# Sequence variants of a minibinder against a HEAT repeat protein

## The starting interface

The starting design is a 64-residue minibinder that sets its third and fourth helices against a HEAT repeat domain-containing protein from Oscillatoriophycideae. All structures and effects of mutations described here are computed, not measured.

Target sequence: MTIITLEDIAQYRSQLSDLTEAKSALEAIADCEGDLEDAAISLAIQVGQQPDTSDYLDGLAKRCRVALCQDVFKEDLQNNQIAAAVKYLIQGKICPSILATPVVIYAVKQGVNKFCEPLNYQVKSNDN

Starting design: GKSAREVLDEAKELDEEGREKFKKFAEEKSENPEAAGQILYIMEHFYKDPEWAEKILKDDGLIN

A model of the two together, with the target as the first chain:
Amino acid sequence: MTIITLEDIAQYRSQLSDLTEAKSALEAIADCEGDLEDAAISLAIQVGQQPDTSDYLDGLAKRCRVALCQDVFKEDLQNNQIAAAVKYLIQGKICPSILATPVVIYAVKQGVNKFCEPLNYQVKSNDN
Amino acid sequence: GKSAREVLDEAKELDEEGREKFKKFAEEKSENPEAAGQILYIMEHFYKDPEWAEKILKDDGLIN
Repeated sequence: MTIITLEDIAQYRSQLSDLTEAKSALEAIADCEGDLEDAAISLAIQVGQQPDTSDYLDGLAKRCRVALCQDVFKEDLQNNQIAAAVKYLIQGKICPSILATPVVIYAVKQGVNKFCEPLNYQVKSNDN
Repeated sequence: GKSAREVLDEAKELDEEGREKFKKFAEEKSENPEAAGQILYIMEHFYKDPEWAEKILKDDGLIN
């Protein structure tokens, strides 16, 4: 369960004011009192997805891991600046556009380094 | 068709032929171009450890 504050929502609205899909997503998050998982389920139903578990947002975020963990976004995400990553997911159609905002916020709230750790694995397939 | 492991095992070096095999696999196994791009990224970056590459592809829901 990932709950964000009213202060968080206000800051993200300021960052995302030029993105219609993001504004709609933040309205849903506000309507769910900051609960990202509930908001993502509500938004997914609106666009014809079948969110089947409380892990829906986590699974969706993992499917976006490669995109979100690019070096170009890491500094921004670590500083709670989500606009570039959200726009990238929307423009690339990496996930349903209305879900891009909760996906990126979820990754930030999990911790960017922790969320991206599987992609930092050092390949060491050597015989001893 | 070939499994992810079989395709990864064939690419001893990441040359143009190997990249093309990864691209074809990603396009064949994905539901959409976004998923194909992510599969391709993982295969190109982790082909030297096919077991890990396959694990990440499965964990992230990109293949079965």

On binder helix 3, Glu34 lies against target Gly92, Lys93 and Ile94. Binder Gln38, Tyr41 and Ile42 gather around target Val66, and binder Phe46 meets target Leu119. Binder Asp49, in the next loop, and Trp52 and Ile56, on helix 4, together cover target Pro118 and Tyr121. Binder Asp60 forms a salt bridge with target Arg65.

All mutations are in the binder. Each mutant is made from and compared with the working design, the best sequence so far, and its mutations are carried forward only where stated.

## Helices 3 and 4 and their flanking loops

With glutamine in place of Glu34 and glutamate in place of Gly61, binding is predicted to be severely compromised. The first removes a charge beside target Lys93, and the second restricts a flexible loop position that grazes target Arg63. The mutant has no reliable placement on the target, and the two effects cannot be separated.

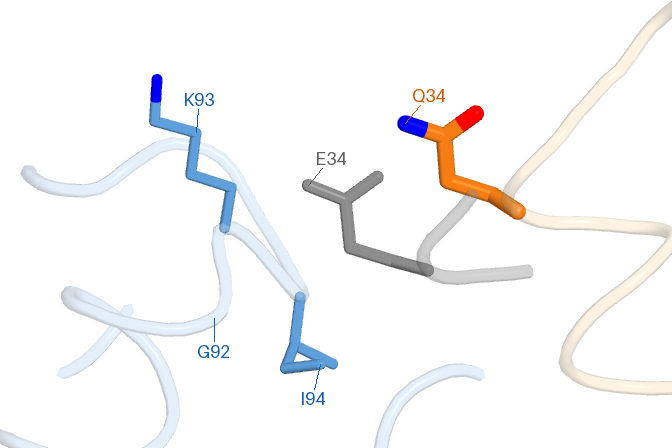
Glutamine in place of Glu34, overlaid on the earlier pose near target Gly92, Lys93 and Ile94, with the old side chain gray, the new one orange and target residues blue. In every panel, a dashed line is a polar contact in that particular model; the text counts only contacts that most of the models share.

It would seem that arginine in place of Lys48, with glycine in place of Asp60, leaves predicted affinity far lower. No dependable complex emerges. Binder Lys48 only brushes target Val123, whereas Asp60 contacts target Lys62 and Arg65, so losing its salt bridge to a helix-weakening glycine is a plausible cause.

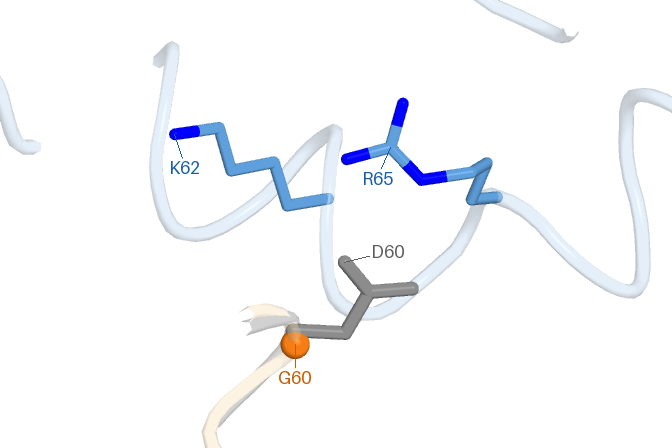
Glycine in place of Asp60, overlaid on the earlier pose near target Lys62 and Arg65.

According to the prediction, methionine in place of Leu14, with alanine in place of His45, sharply decreases binding. The pose becomes uncertain. Contacts do not explain this, since binder Leu14, in a loop, has no steady target partner and His45, on helix 3, scarcely reaches target Val123.

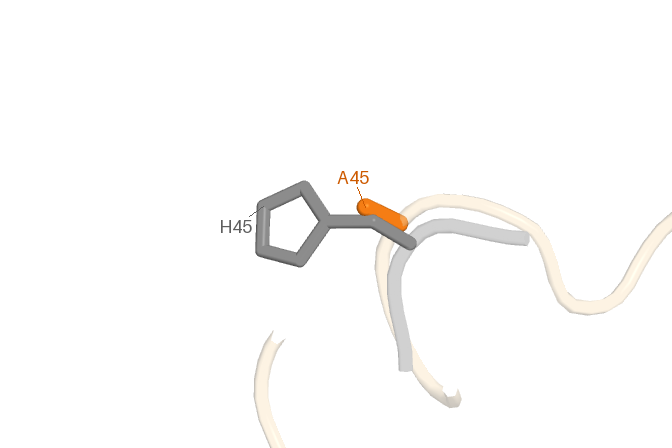
Alanine in place of His45, with no target residue close enough to draw.

Once leucine stands in place of Gln38 and valine in place of Asp49, the binder is expected to bind far more loosely. The original residues hydrogen-bond to the target's Arg63 backbone and Tyr121, respectively. Hydrocarbon side chains cannot make these bonds, which may be why no clear pose remains.

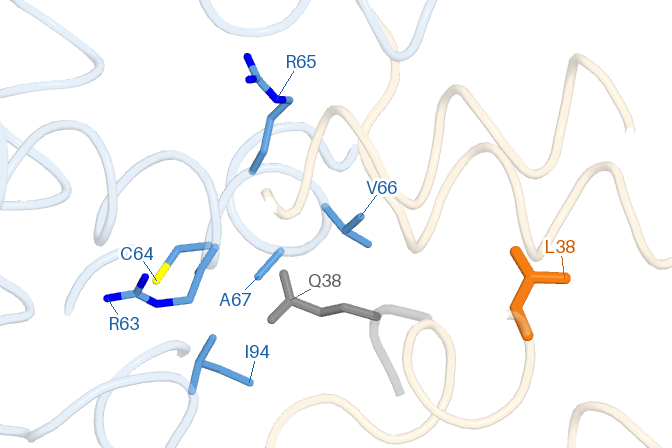
Leucine in place of Gln38, overlaid on the earlier pose near target Arg63 to Ala67.

For methionine in place of Trp52 and glutamate in place of Asp60, the takeaway is that predicted binding deteriorates greatly. Methionine lacks the broad ring that covers target Pro118 and Tyr121, while glutamate lengthens the acid facing target Arg65. Either could account for the unresolved pose.

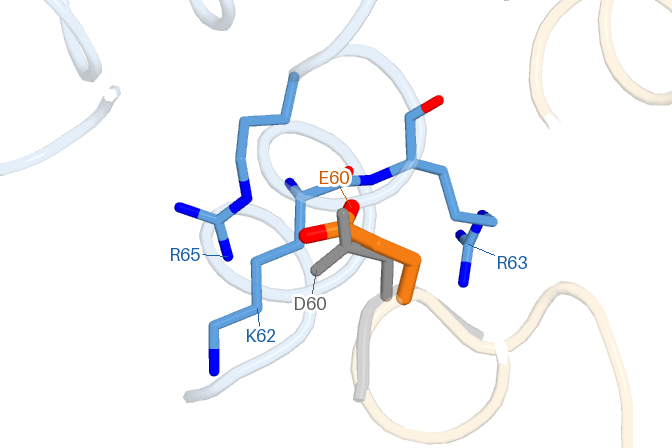
Glutamate in place of Asp60, overlaid on the earlier pose near target Lys62, Arg63 and Arg65.

The mutant with lysine in place of Glu34 and isoleucine in place of Phe46 is expected to bind far less avidly than the working design. Its placement is unreliable, perhaps because a positive charge arrives beside target Lys93 or because target Leu119 loses an aromatic partner.

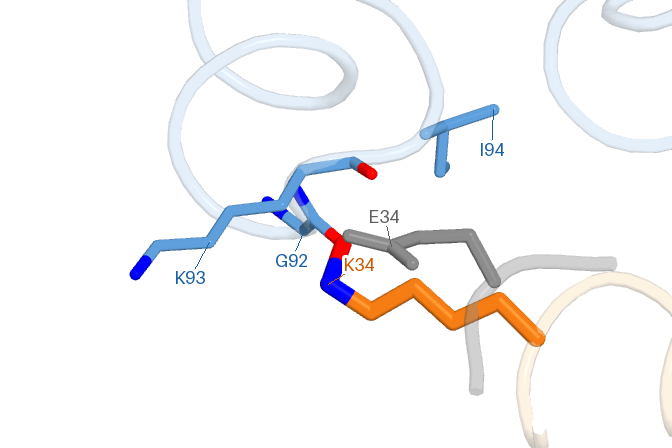
Lysine in place of Glu34, near target Gly92, Lys93 and Ile94.

If isoleucine is put in place of Asp59, modelled binding is badly compromised. This helix 4 aspartate only skims target Lys62, yet the mutant has no settled pose. Direct contact explains little, although the acid may complement the target's basic patch from a distance.

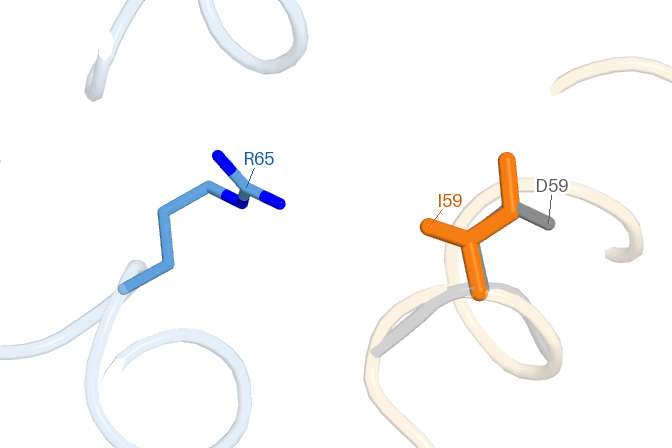
Isoleucine in place of Asp59, overlaid on the earlier pose near target Arg65.

Isoleucine in place of Leu62 appears to leave computed affinity much lower. The leucine sits in the binder's terminal loop, in marginal contact with target Arg63. That contact does not explain why so conservative a mutation leaves the pose undefined.

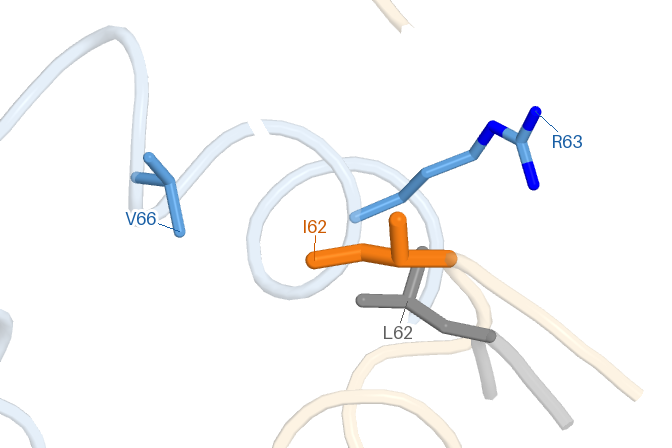
Isoleucine in place of Leu62, near target Arg63 and Val66.

As modelled, methionine in place of Gln38, with glutamate in place of Asp60, strongly decreases binding. No trustworthy pose results. Methionine gives up the amide that bonds to the target's Arg63 backbone, and the longer acid may fit target Arg65 poorly, but neither is tested alone.

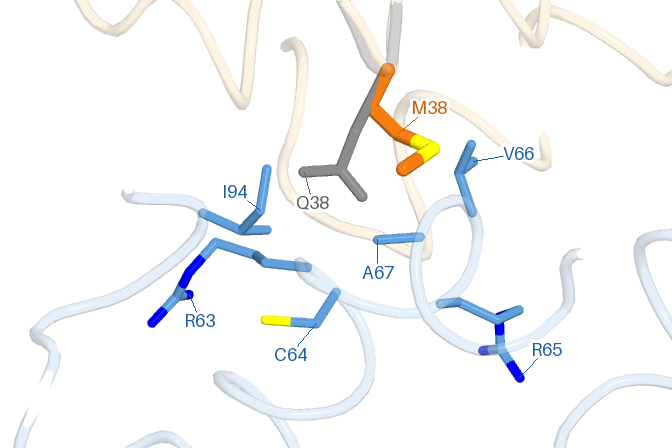
Methionine in place of Gln38, overlaid on the earlier pose near target Arg63 to Ala67.

## The surfaces around target Ile94 and Pro118

With isoleucine in place of Ala35, the binder is predicted to bind far more tightly. Alanine makes no steady contact, whereas isoleucine reaches from helix 3 to target Ile94, probably burying hydrophobic surface. Binder Asn32 gains a hydrogen bond to the target's Lys93 backbone and Glu34 gains one to target Tyr88, although Gln38 loses its bond to target Arg63. This mutant becomes the working design.

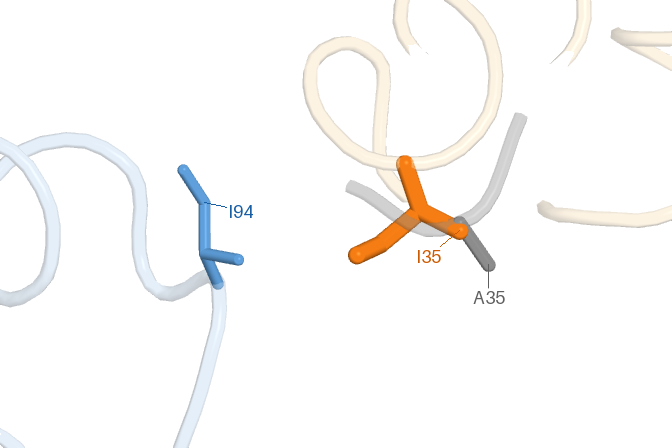
Isoleucine in place of Ala35, near target Ile94.

For glutamate in place of Ile35 and arginine in place of Trp52, the result is that computed binding deteriorates steeply. The pose is no longer reliable. Both mutations put charge where nonpolar packing had been, against target Ile94 and against target Pro118 and Tyr121, respectively.

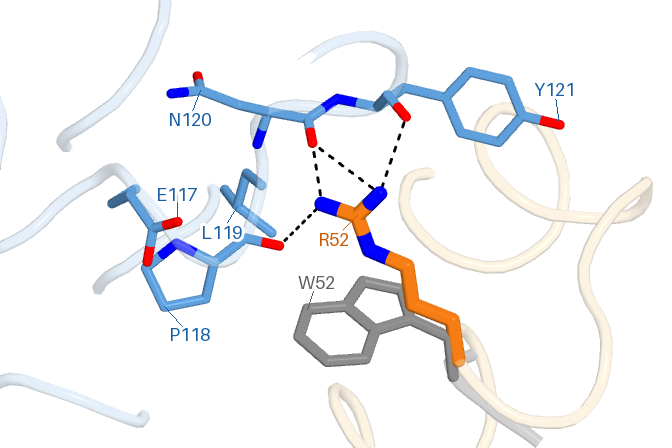
Arginine in place of Trp52, near target Glu117 to Tyr121.

The mutant with only arginine in place of Trp52 is predicted to bind less avidly than the working design. Tryptophan covers target Pro118 and Tyr121 and bonds to the proline's backbone, whereas arginine hardly reaches either. Binder Asp49 also loses target Tyr121, and Phe46 loses target Val123, suggesting that the ring supports its neighbors. The larger decline in the preceding mutant implies an additional cost from Glu35.

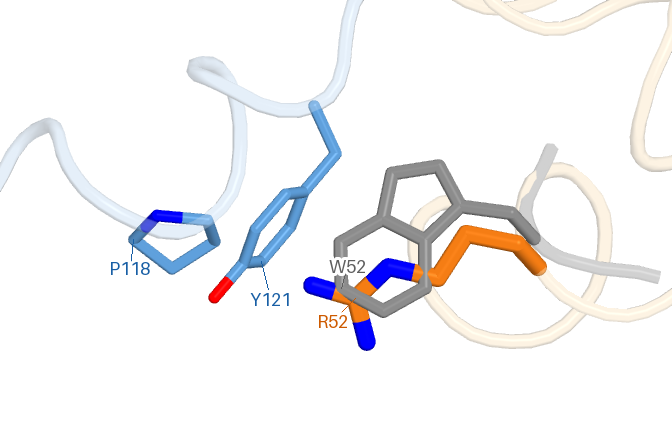
Arginine in place of Trp52, near target Pro118 and Tyr121.

With methionine in place of Ile42 and proline in place of Asp60, binding would be expected to suffer greatly. The complex is poorly defined. Methionine changes the shape presented to target Val66, while proline cannot pair with target Arg65 and may distort helix 4.

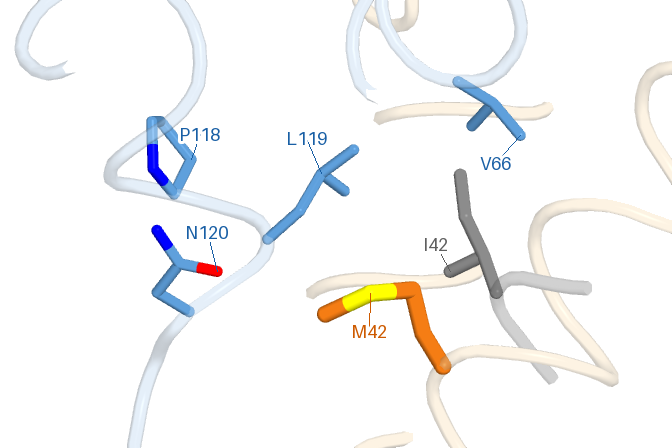
Methionine in place of Ile42, overlaid on the earlier pose near target Val66, Pro118 and Leu119.

## Helix 3 and its neighbors

It would seem that glycine in place of Glu34, with lysine in place of His45, leaves predicted affinity higher. Glycine gives up the bond to target Tyr88 and most of the local packing, and lysine only brushes target Leu119 and Val123. However, binder Gln38 now hydrogen-bonds to the backbone of target Arg63, Val66 and Ala67, so helix 3 may seat better. Neither mutation can be credited alone, and both enter the working design.

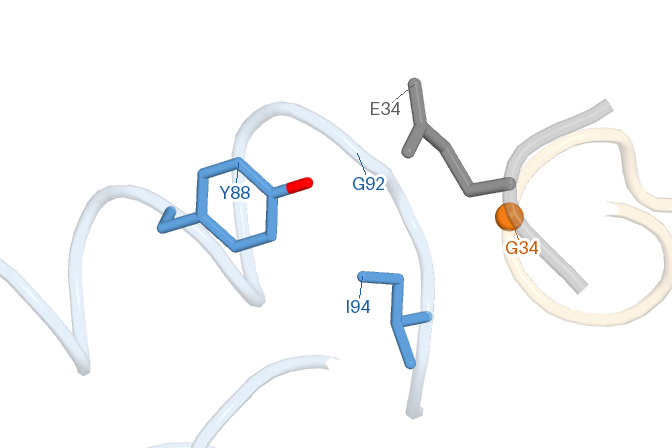
Glycine in place of Glu34, near target Tyr88, Gly92 and Ile94.

According to the prediction, glutamate in place of Lys45, with arginine in place of Phe46, greatly decreases binding. Glutamate finds no steady partner, and arginine trades packing against target Leu119, Tyr121 and Val123 for a bond to that leucine's backbone. Binder Asp49 loses its bond to target Tyr121, and Trp52 its packing against target Pro118. This patch seems to prefer a nonpolar ring.

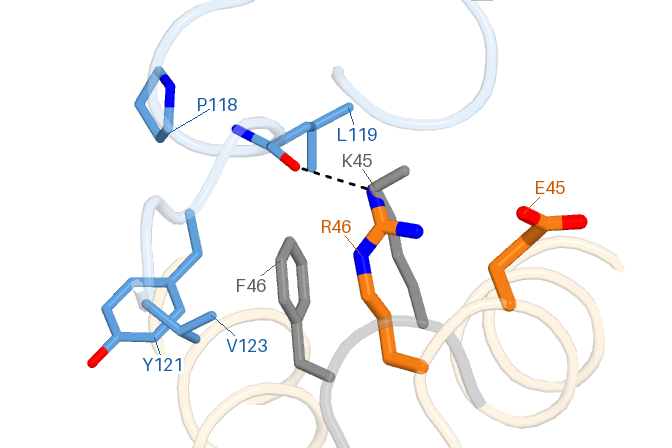
Arginine in place of Phe46 and glutamate in place of Lys45, near target Pro118, Leu119, Tyr121 and Val123.

Once leucine is in place of Asn32, the binder is expected to bind much more loosely. The loop asparagine hydrogen-bonds to the target's Lys93 backbone. Leucine's side chain cannot, and the lack of a clear pose suggests that this bond helps secure the binder.

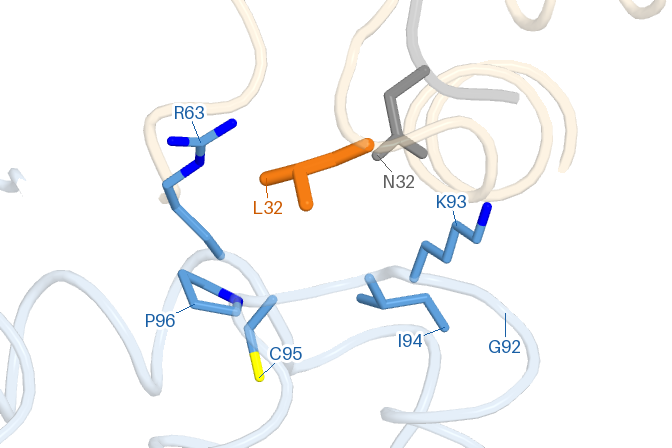
Leucine in place of Asn32, near target Arg63 and Gly92 to Pro96.

## Packing around target Val66 and Tyr121

For phenylalanine in place of Tyr41 and leucine in place of Ile56, the takeaway is that predicted binding improves. Phenylalanine keeps the contact with target Val66 without a hydroxyl. Leucine rests against target Pro118, which isoleucine by this stage only grazes, and binder Asp49 gains contact with target Val123. Closer packing may explain the gain, though the contributions are not separated. Both mutations are carried forward.

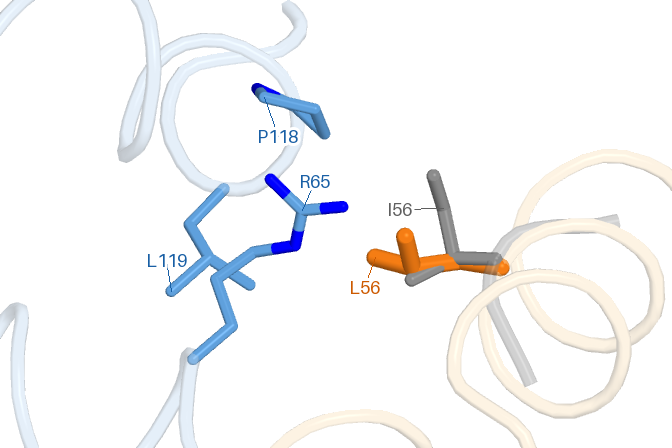
Leucine in place of Ile56, near target Arg65, Pro118 and Leu119.

The mutant with valine in place of Ile35 and phenylalanine in place of Gln38 is predicted to bind far less avidly. Valine loses isoleucine's now light contact with target Arg63 and Ile94. Phenylalanine cannot reproduce glutamine's bonds to the target backbone and lies instead against target Gln70 and Tyr88. The binder shifts, and its Asp60 no longer packs against target Arg65.

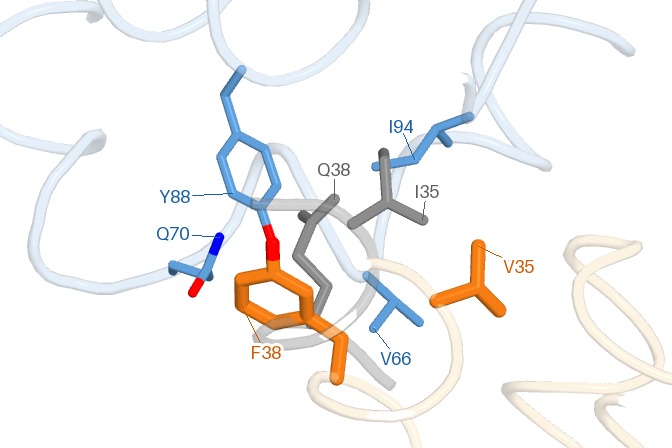
Phenylalanine in place of Gln38 and valine in place of Ile35, with the old binder overlaid on the new pose near target Val66, Gln70, Tyr88 and Ile94.

With tyrosine in place of Phe46 and leucine in place of Trp52, computed binding is heavily compromised. Tyrosine bonds to the target's Leu119 backbone but retains packing only with target Val123. The smaller leucine keeps target Tyr121 and loses target Pro118. Binder Leu56 gains contact with target Tyr121, but Asp49 loses its bond to that residue and its contact with target Val123, suggesting a poorer fit across the patch.

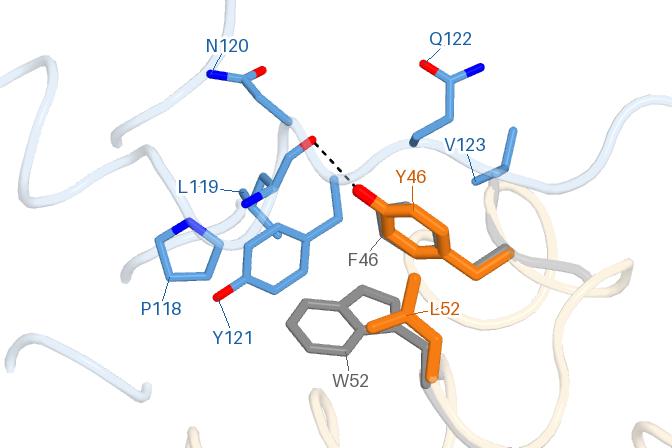
Tyrosine in place of Phe46 and leucine in place of Trp52, near target Pro118 to Val123.

## The interface as a whole

The best design carries Gly34, Ile35, Phe41, Lys45 and Leu56. It is predicted to bind far better than the starting design, with a confidently modelled interface.

Final design: GKSAREVLDEAKELDEEGREKFKKFAEEKSENPGIAGQILFIMEKFYKDPEWAEKLLKDDGLIN

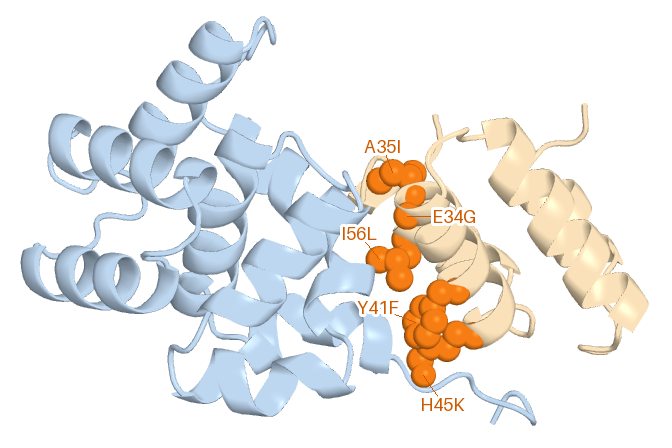
The final complex, with the target pale blue, the binder pale orange and side chains that differ from the start as orange spheres.

The predictions favor a nonpolar binder face with polar anchors. Isoleucine at binder position 35, near target Ile94, gives the only gain traced to a single mutation. Binder Phe41 and Ile42 cover target Val66, while the rings of Phe46 and Trp52, helped by Leu56, cover the target's Pro118 to Val123 stretch. The favored anchors are amides at binder positions 32 and 38 for the target backbone, Asp49 for target Tyr121 and Asp60 for target Arg65. Binder Gly34 with Lys45, and Phe41 with Leu56, are supported only as pairs.

The predictions disfavor replacing those anchors with hydrophobic residues, putting charge at binder positions 35, 46 or 52, and altering the rings at 46 and 52, although much of this evidence comes from double mutants. They also favor retaining binder Asp59 and Leu62, which shows that a residue with little target contact is not necessarily free to change.